# Side-chain chemistry of a minibinder against a major latex protein domain

A protein surface that mixes helices, a strand and charged loops poses a chemical problem: a binder must cover its nonpolar groups while replacing the hydrogen bonds that its polar groups make with water. Here that surface belonged to a major latex protein domain-containing protein from Cannabaceae. All structures and binding outcomes below were computed, not measured.

Target sequence: MAQLTKIEVQLEIKSSAESFYEVFRSKQHLFPIICPDLVKSIKVIKGDWESVGSIKEWDYVAGNAETAKEMVEEIDEKNKAISLKVLDGEATKYYKNMKFTLQVRGMEQGGSSVKWTLEYEKLNKDIPAPTKYSEAFQVLARNVDAFLSKYA

Starting 93-residue minibinder: MKLSKDKESRIKEKIKSPKNGPGIFPGRFPNDGSLRIFLYSPSKGIAYSFPYENPLEEKLKQVFIEEELKELKKEFPEELEEIEKLKEEYRKQ

Co-folded model of the target and the binder:
Amino acid sequence: MAQLTKIEVQLEIKSSAESFYEVFRSKQHLFPIICPDLVKSIKVIKGDWESVGSIKEWDYVAGNAETAKEMVEEIDEKNKAISLKVLDGEATKYYKNMKFTLQVRGMEQGGSSVKWTLEYEKLNKDIPAPTKYSEAFQVLARNVDAFLSKYA
Amino acid sequence: MKLSKDKESRIKEKIKSPKNGPGIFPGRFPNDGSLRIFLYSPSKGIAYSFPYENPLEEKLKQVFIEEELKELKKEFPEELEEIEKLKEEYRKQ
Repeated sequence: MAQLTKIEVQLEIKSSAESFYEVFRSKQHLFPIICPDLVKSIKVIKGDWESVGSIKEWDYVAGNAETAKEMVEEIDEKNKAISLKVLDGEATKYYKNMKFTLQVRGMEQGGSSVKWTLEYEKLNKDIPAPTKYSEAFQVLARNVDAFLSKYA
Repeated sequence: MKLSKDKESRIKEKIKSPKNGPGIFPGRFPNDGSLRIFLYSPSKGIAYSFPYENPLEEKLKQVFIEEELKELKKEFPEELEEIEKLKEEYRKQ
């Protein structure tokens, strides 16, 4: 029987694809002010805020308070997509090969479509699907959209 | 927190780019009105938000280098003054 290996979320937002993508692409330092109950801190531990291969340490909430180290794995500027690989953290006690992918696409009628994907493998079959991270992303995305309408 | 229009423009500029100078922004969390402080240090690559009741001076030294602390005093004098007033109100509780 195949394991669940992917969670996908699609959202419609009011912001332009460029402005929304840019926050995730190069301005993640804004997350603790945009959504302080979800993201307590982010620290660059290797590289910078913009480059592939950069590693950031997050203190965040997904159900419970957690920490993680994430590496920027791939950036596709043309398609407004970015992939992040989880290197370490609470989630790695339960899942391996965790990878988040964000893609943002403008809609013809205005606003944007956001696709967020979590790829993962459970360390054993009794572990639940990591739906708490998709829930956390939806909160973050809605707060980013609201922030951009006020401050962008 | 109430800000002048010119001051809001400066804060928006600092918020928009991680390569701009350091930032400090006291504010109230919308859900419960609690006071929080956001700190951003481009030199250390740290962006951090915390409830006000924590020791501020230790957090400033943890997050900022001395050059950034001098820049904060120059660019955010009203925010720093507001934080000092809130520290006094908090101690009296």

Each round mutated the best binder so far, termed the working design, and was compared with it.

## 1. I11V and I15Y

Under I11V and I15Y, predicted affinity rose sharply. The starting binder had no reliable placement, but its first helix now set Val11 against target Ile33 and Tyr15 against target Leu30, with a backbone hydrogen bond from Tyr15 to target His29. The mutations' contributions could not be separated, and both were carried forward.

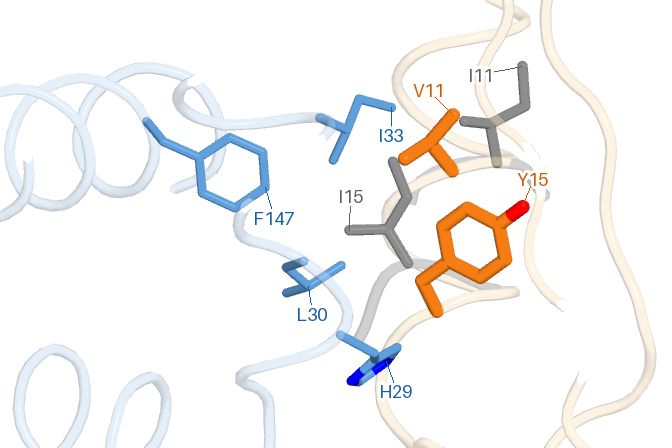
I15Y and I11V near target His29, Leu30, Ile33 and Phe147, with old side chains gray, new ones orange and target residues blue. Dashes in these pictures mark polar contacts in a single prediction; some don't hold up in repeat predictions, and the text doesn't count them.

## 2. G45I and S49W

When G45I and S49W were introduced, modelled binding declined steeply, and both were discarded. Gly45 and Ser49, in the binder's third strand, had paired backbone to backbone with target Val44 and Lys40, respectively. The variant lacked a dependable binding mode, possibly because added bulk at either position obstructed this pairing.

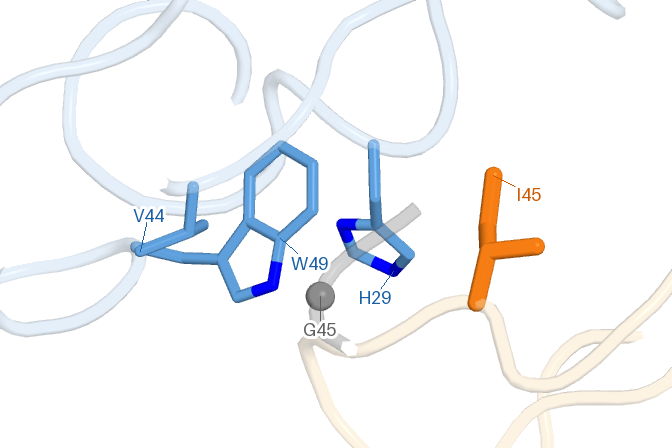
G45I overlaid on the earlier pose, with target His29, Val44 and Trp49.

## 3. F38L

The F38L variant was predicted to underperform the working design by a wide margin. Phe38, in the binder's second strand, had rested on target Pro32 and Ile33, whereas the leucine variant could not be placed reliably. This patch probably needed the broad face of an aromatic ring, and Phe38 was retained.

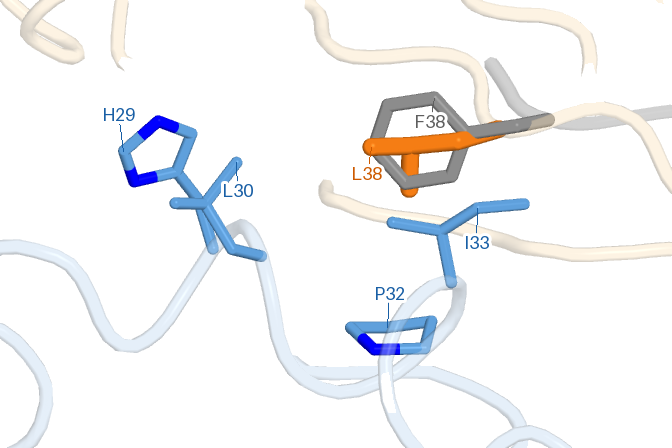
F38L with target His29, Leu30, Pro32 and Ile33.

## 4. Y40F

With Y40F, the binder's computed hold loosened. Either ring at this second-strand position lay against target His29 and Trp49, and binder Arg36 even gained contact with target Pro36. The tyrosine hydroxyl thus seemed useful, although the contacts did not show why. Tyr40 stayed.

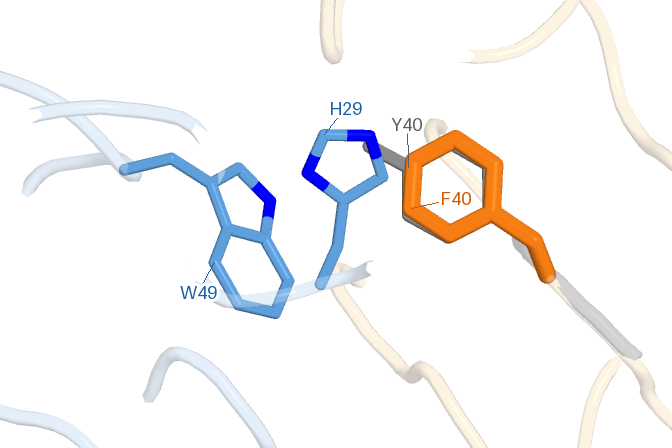
Y40F with target His29 and Trp49.

## 5. S49D

Under S49D, expected affinity fell sharply, and the mutation was dropped. Binder Ser49 had touched target Pro32 while pairing with the target strand, but the variant formed no well-defined complex. A carboxylate may have been too large, or too costly to strip of water, beside the proline.

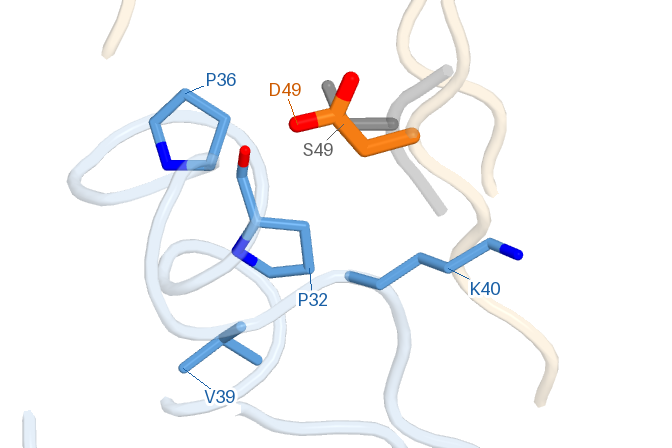
S49D overlaid on the earlier pose, with target Pro32, Pro36, Val39 and Lys40.

## 6. Y40F and A47K

When Y40F and A47K entered the working design, predicted binding deteriorated greatly, and neither was kept. Ala47, in the binder's third strand, had sat against target His29 and Pro32 and shared a backbone hydrogen bond with Ile42. The binder's placement became uncertain, which Y40F alone had not caused, suggesting that a long, charged lysine fitted poorly here.

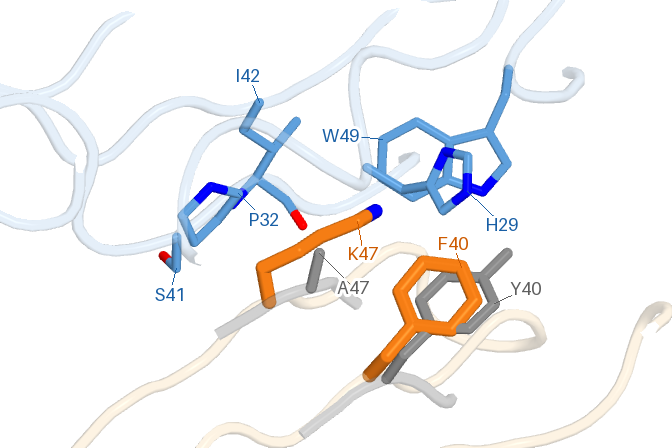
A47K and Y40F overlaid on the earlier pose, with target His29, Pro32, Ser41, Ile42 and Trp49.

## 7. Y40H and A47Q

Assessed together, Y40H and A47Q fell far short of the working design in the predictions and were rejected. No credible docking remained. Histidine may have covered target His29 and Trp49 less well than tyrosine, or glutamine may have crowded the space that alanine had occupied; neither was tested alone.

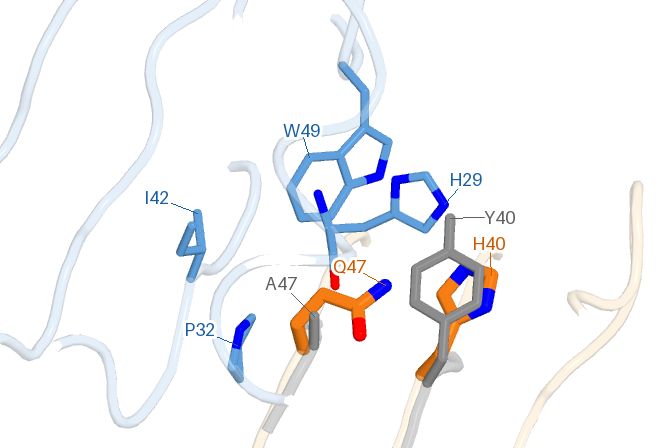
A47Q and Y40H overlaid on the earlier pose, with target His29, Pro32, Ile42 and Trp49.

## 8. F29N

With F29N, the modelled hold on the target tightened. In the binder's first strand, Phe29 had lain against target Pro36 and Asp37. Asn29 instead hydrogen-bonded to Asp37, while binder Arg36 gained contact with Pro36. An amide presumably suited the carboxylate better than a nonpolar ring did, and F29N was adopted.

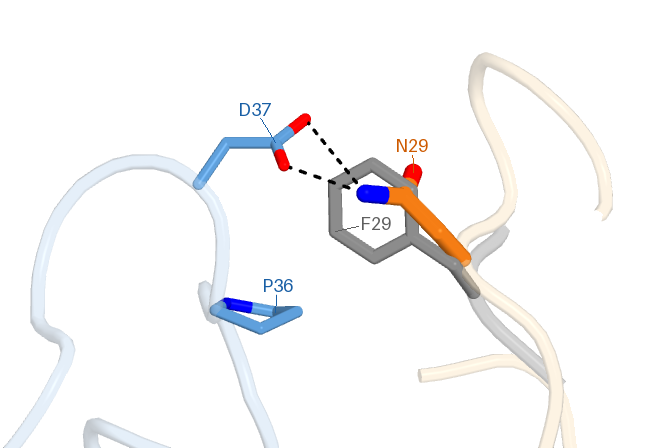
F29N with target Pro36 and Asp37.

## 9. P18M and N31Y

Under the loop mutations P18M and N31Y, computed affinity dropped steeply, and both were set aside. Binder Pro18 had contacted target His29 and Trp49, and binder Asn31 had hydrogen-bonded to target Asp37. Losing the proline's rigidity, the amide's bond or both could explain why the variant had no reliable placement.

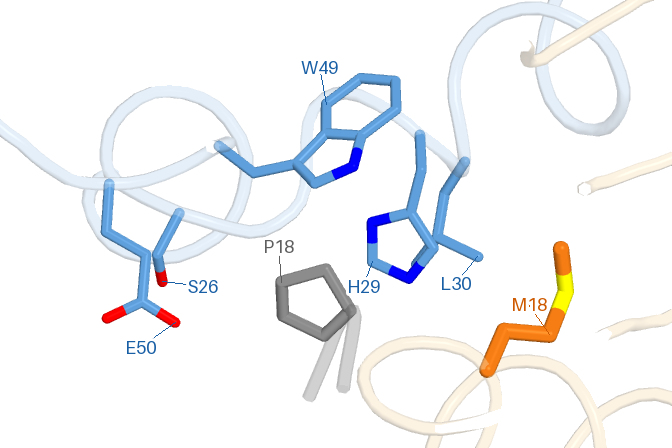
P18M overlaid on the earlier pose, with target Ser26, His29, Leu30, Trp49 and Glu50.

## 10. E8D and N31H

When E8D and N31H were introduced, predicted binding declined. In the binder's first helix, the shorter Asp8 preserved a salt bridge with target Lys150 but lost the side-chain hydrogen bond to Tyr151. Binder His31 only grazed target Asp37, and the binder's N-terminus lost contacts with target Ile33 and Pro36. Either missing hydrogen bond may have mattered, and neither mutation was kept.

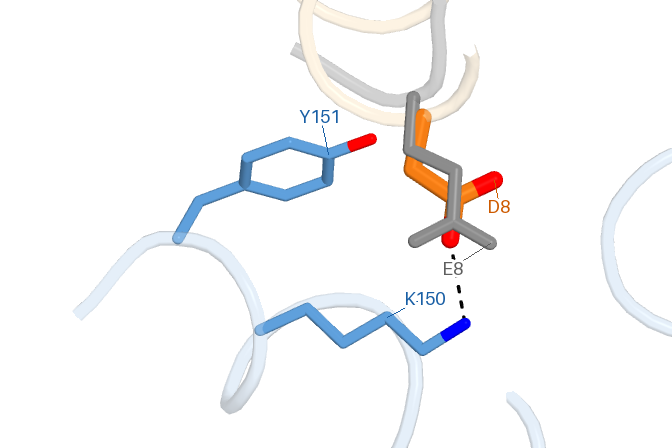
E8D with target Lys150 and Tyr151.

## 11. G27F and Y48K

The variant with G27F and Y48K was predicted to outperform the working design substantially. Where Gly27 in the binder's first strand had made no lasting contact, Phe27 covered target Ile33 and Pro36. Third-strand Lys48 touched target Ser41, as the tyrosine had. Binder Asn29 and Pro30 also reached Pro36, although N-terminal contacts were lost and binder Asp32 approached the like-charged target Asp37. The new aromatic packing was a plausible cause but was not isolated, and both mutations were carried forward.

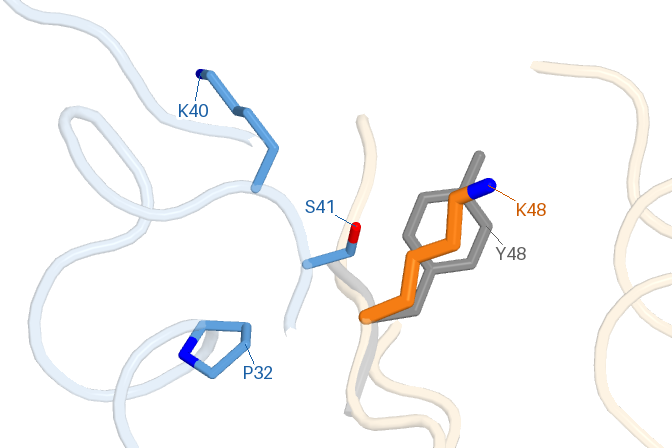
Y48K with target Pro32, Lys40 and Ser41.

## 12. K12R

With K12R, the predicted hold was essentially unchanged. Both cationic residues reached from the binder's first helix to target Tyr151, touching it and hydrogen-bonding to its backbone. Arginine lost contact with target Phe147 while binder Tyr15 gained contact with target Leu30, perhaps an even trade. Lys12 remained.

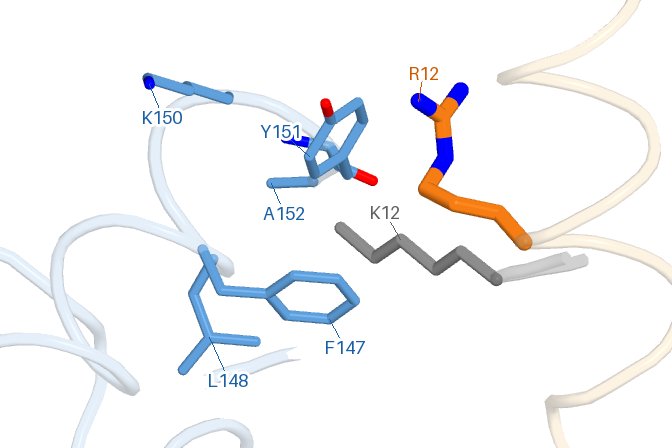
K12R with target Phe147, Leu148, Lys150, Tyr151 and Ala152.

## 13. S9E and F38Y

Under S9E and F38Y, modelled affinity held about steady, and neither was adopted. Ser9 in the binder's first helix had brushed target Tyr151, whereas Glu9 made no persistent contact. Binder Tyr38 preserved the ring packing and added a hydrogen bond to the backbone of target His29. Losses elsewhere, including a hydrogen bond from binder Glu8 to target Tyr151, may have offset it.

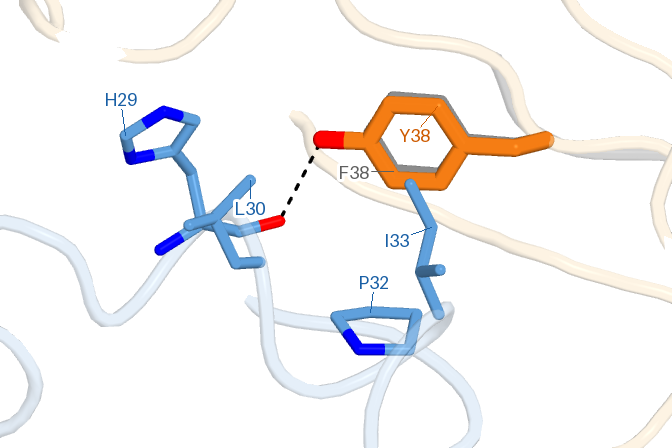
F38Y with target His29, Leu30, Pro32 and Ile33.

## 14. K19L and Y40F

When K19L and Y40F were combined, computed binding weakened, and both were discarded. The binder's loop residue Lys19 had no stable partner, and Leu19 merely skimmed target His29. Binder Phe40 kept the tyrosine's contacts, but the first helix lost hydrogen bonds to target Tyr151 and His29. The result resembled that of Y40F alone, leaving the role of K19L unclear.

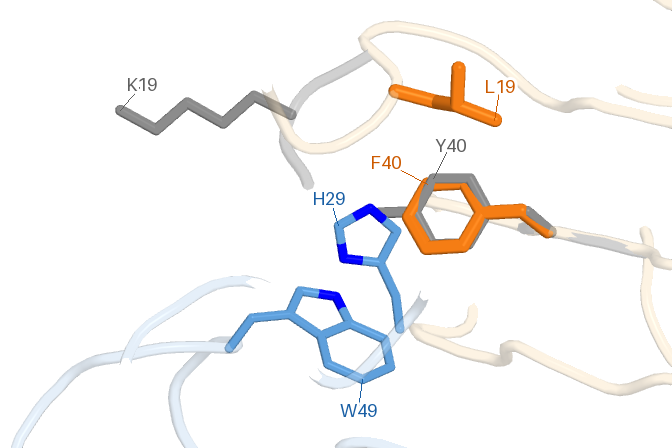
Y40F and K19L with target His29 and Trp49.

## 15. K12R and F38Y

Assessed as a pair, K12R and F38Y performed much like the working design in the predictions and were not retained. Binder Tyr38 again bonded to the backbone of target His29, while the hydrogen bond from binder position 12 moved from the backbone of target Tyr151 to that of Lys150. Since K12R alone had been neutral, the added hydroxyl apparently contributed little here.

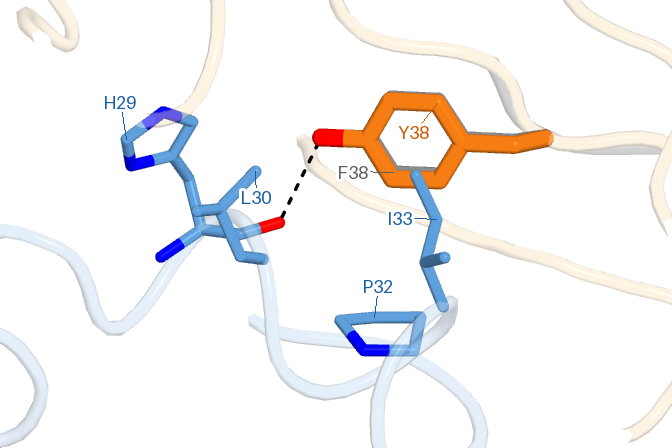
F38Y beside target His29, Leu30, Pro32 and Ile33.

## 16. K14A and F38Y

With K14A and F38Y, the expected hold tightened, and both mutations were kept. Binder Tyr38 bonded to target His29 as before, and Ala14 lightly touched His29 and Leu30, where Lys14 had made no lasting contact. Along the same binder helix, Val11 gained target Phe147 and Tyr151, Tyr15 switched its backbone hydrogen bond from target His29 to Lys27, and Glu8 and Lys12 lost hydrogen bonds to target Tyr151. Earlier F38Y pairings had been neutral, so alanine may have let the helix settle differently, but K14A was never tested alone.

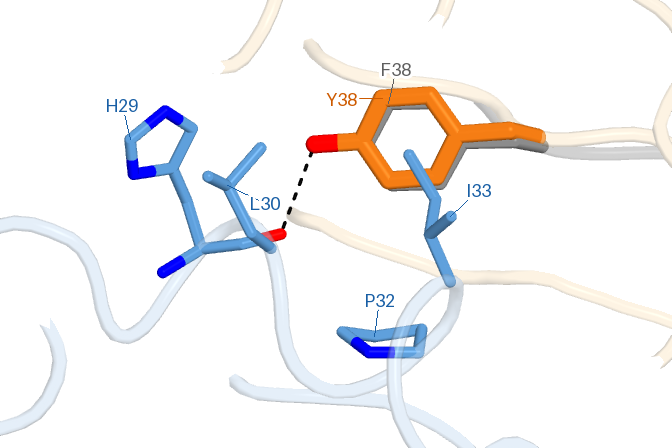
F38Y shown with target His29, Leu30, Pro32 and Ile33.

## 17. K19L

Under K19L, predicted affinity fell sharply, and the mutation was rejected. Unlike in round 14, binder Lys19 now formed a salt bridge with target Glu50, hydrogen-bonded to the Ser26 backbone and lay against His29 and Trp49. Leucine maintained none of these contacts, suggesting that the charged amine had become an anchor in this background.

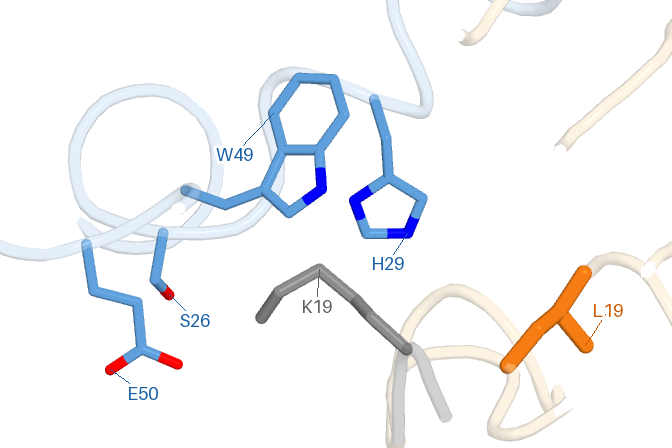
K19L with target Ser26, His29, Trp49 and Glu50.

## The final design and the target's preferences

The best design came from round 16 and carried I11V, K14A, I15Y, G27F, F29N, F38Y and Y48K. It was predicted to bind far better than the starting sequence, through a confidently modelled interface.

Final sequence: MKLSKDKESRVKEAYKSPKNGPGIFPFRNPNDGSLRIYLYSPSKGIAKSFPYENPLEEKLKQVFIEEELKELKKEFPEELEEIEKLKEEYRKQ

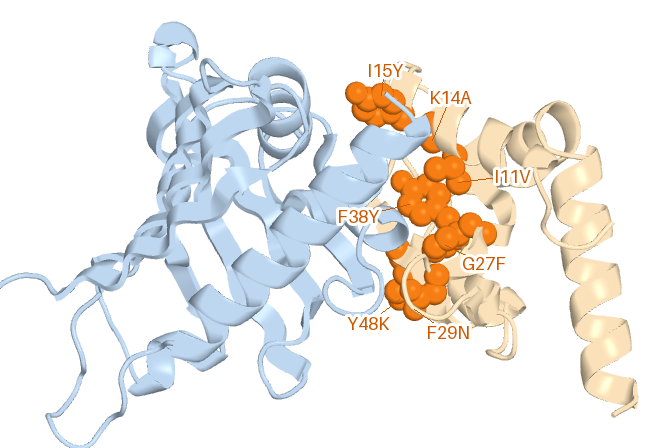
The final complex, with the target pale blue, the binder pale orange and side chains that differ from the start as orange spheres.

The predictions favored nonpolar, largely aromatic cover for this site. Binder Val11 and Tyr15 together covered target Leu30, Ile33, Phe147 and Tyr151. Binder Phe27 and a ring at position 38 spanned target Pro32, Ile33 and Pro36, while binder Tyr40 met target His29 and Trp49. Near the target's acids, the favored binder residues were hydrogen-bond donors: Asn29 and Asn31 for Asp37, and Lys19 for Glu50. Backbone pairing with target Val44, Ile42 and Lys40 fared best with the small binder residues Gly45, Ala47 and Ser49, although only position 49 was mutated alone.

The predictions argued against adding bulk or charge at those pairing positions, replacing the ring at binder position 38 with leucine, removing the hydroxyl of Tyr40, or exchanging Lys19 for a nonpolar side chain once it had engaged the target.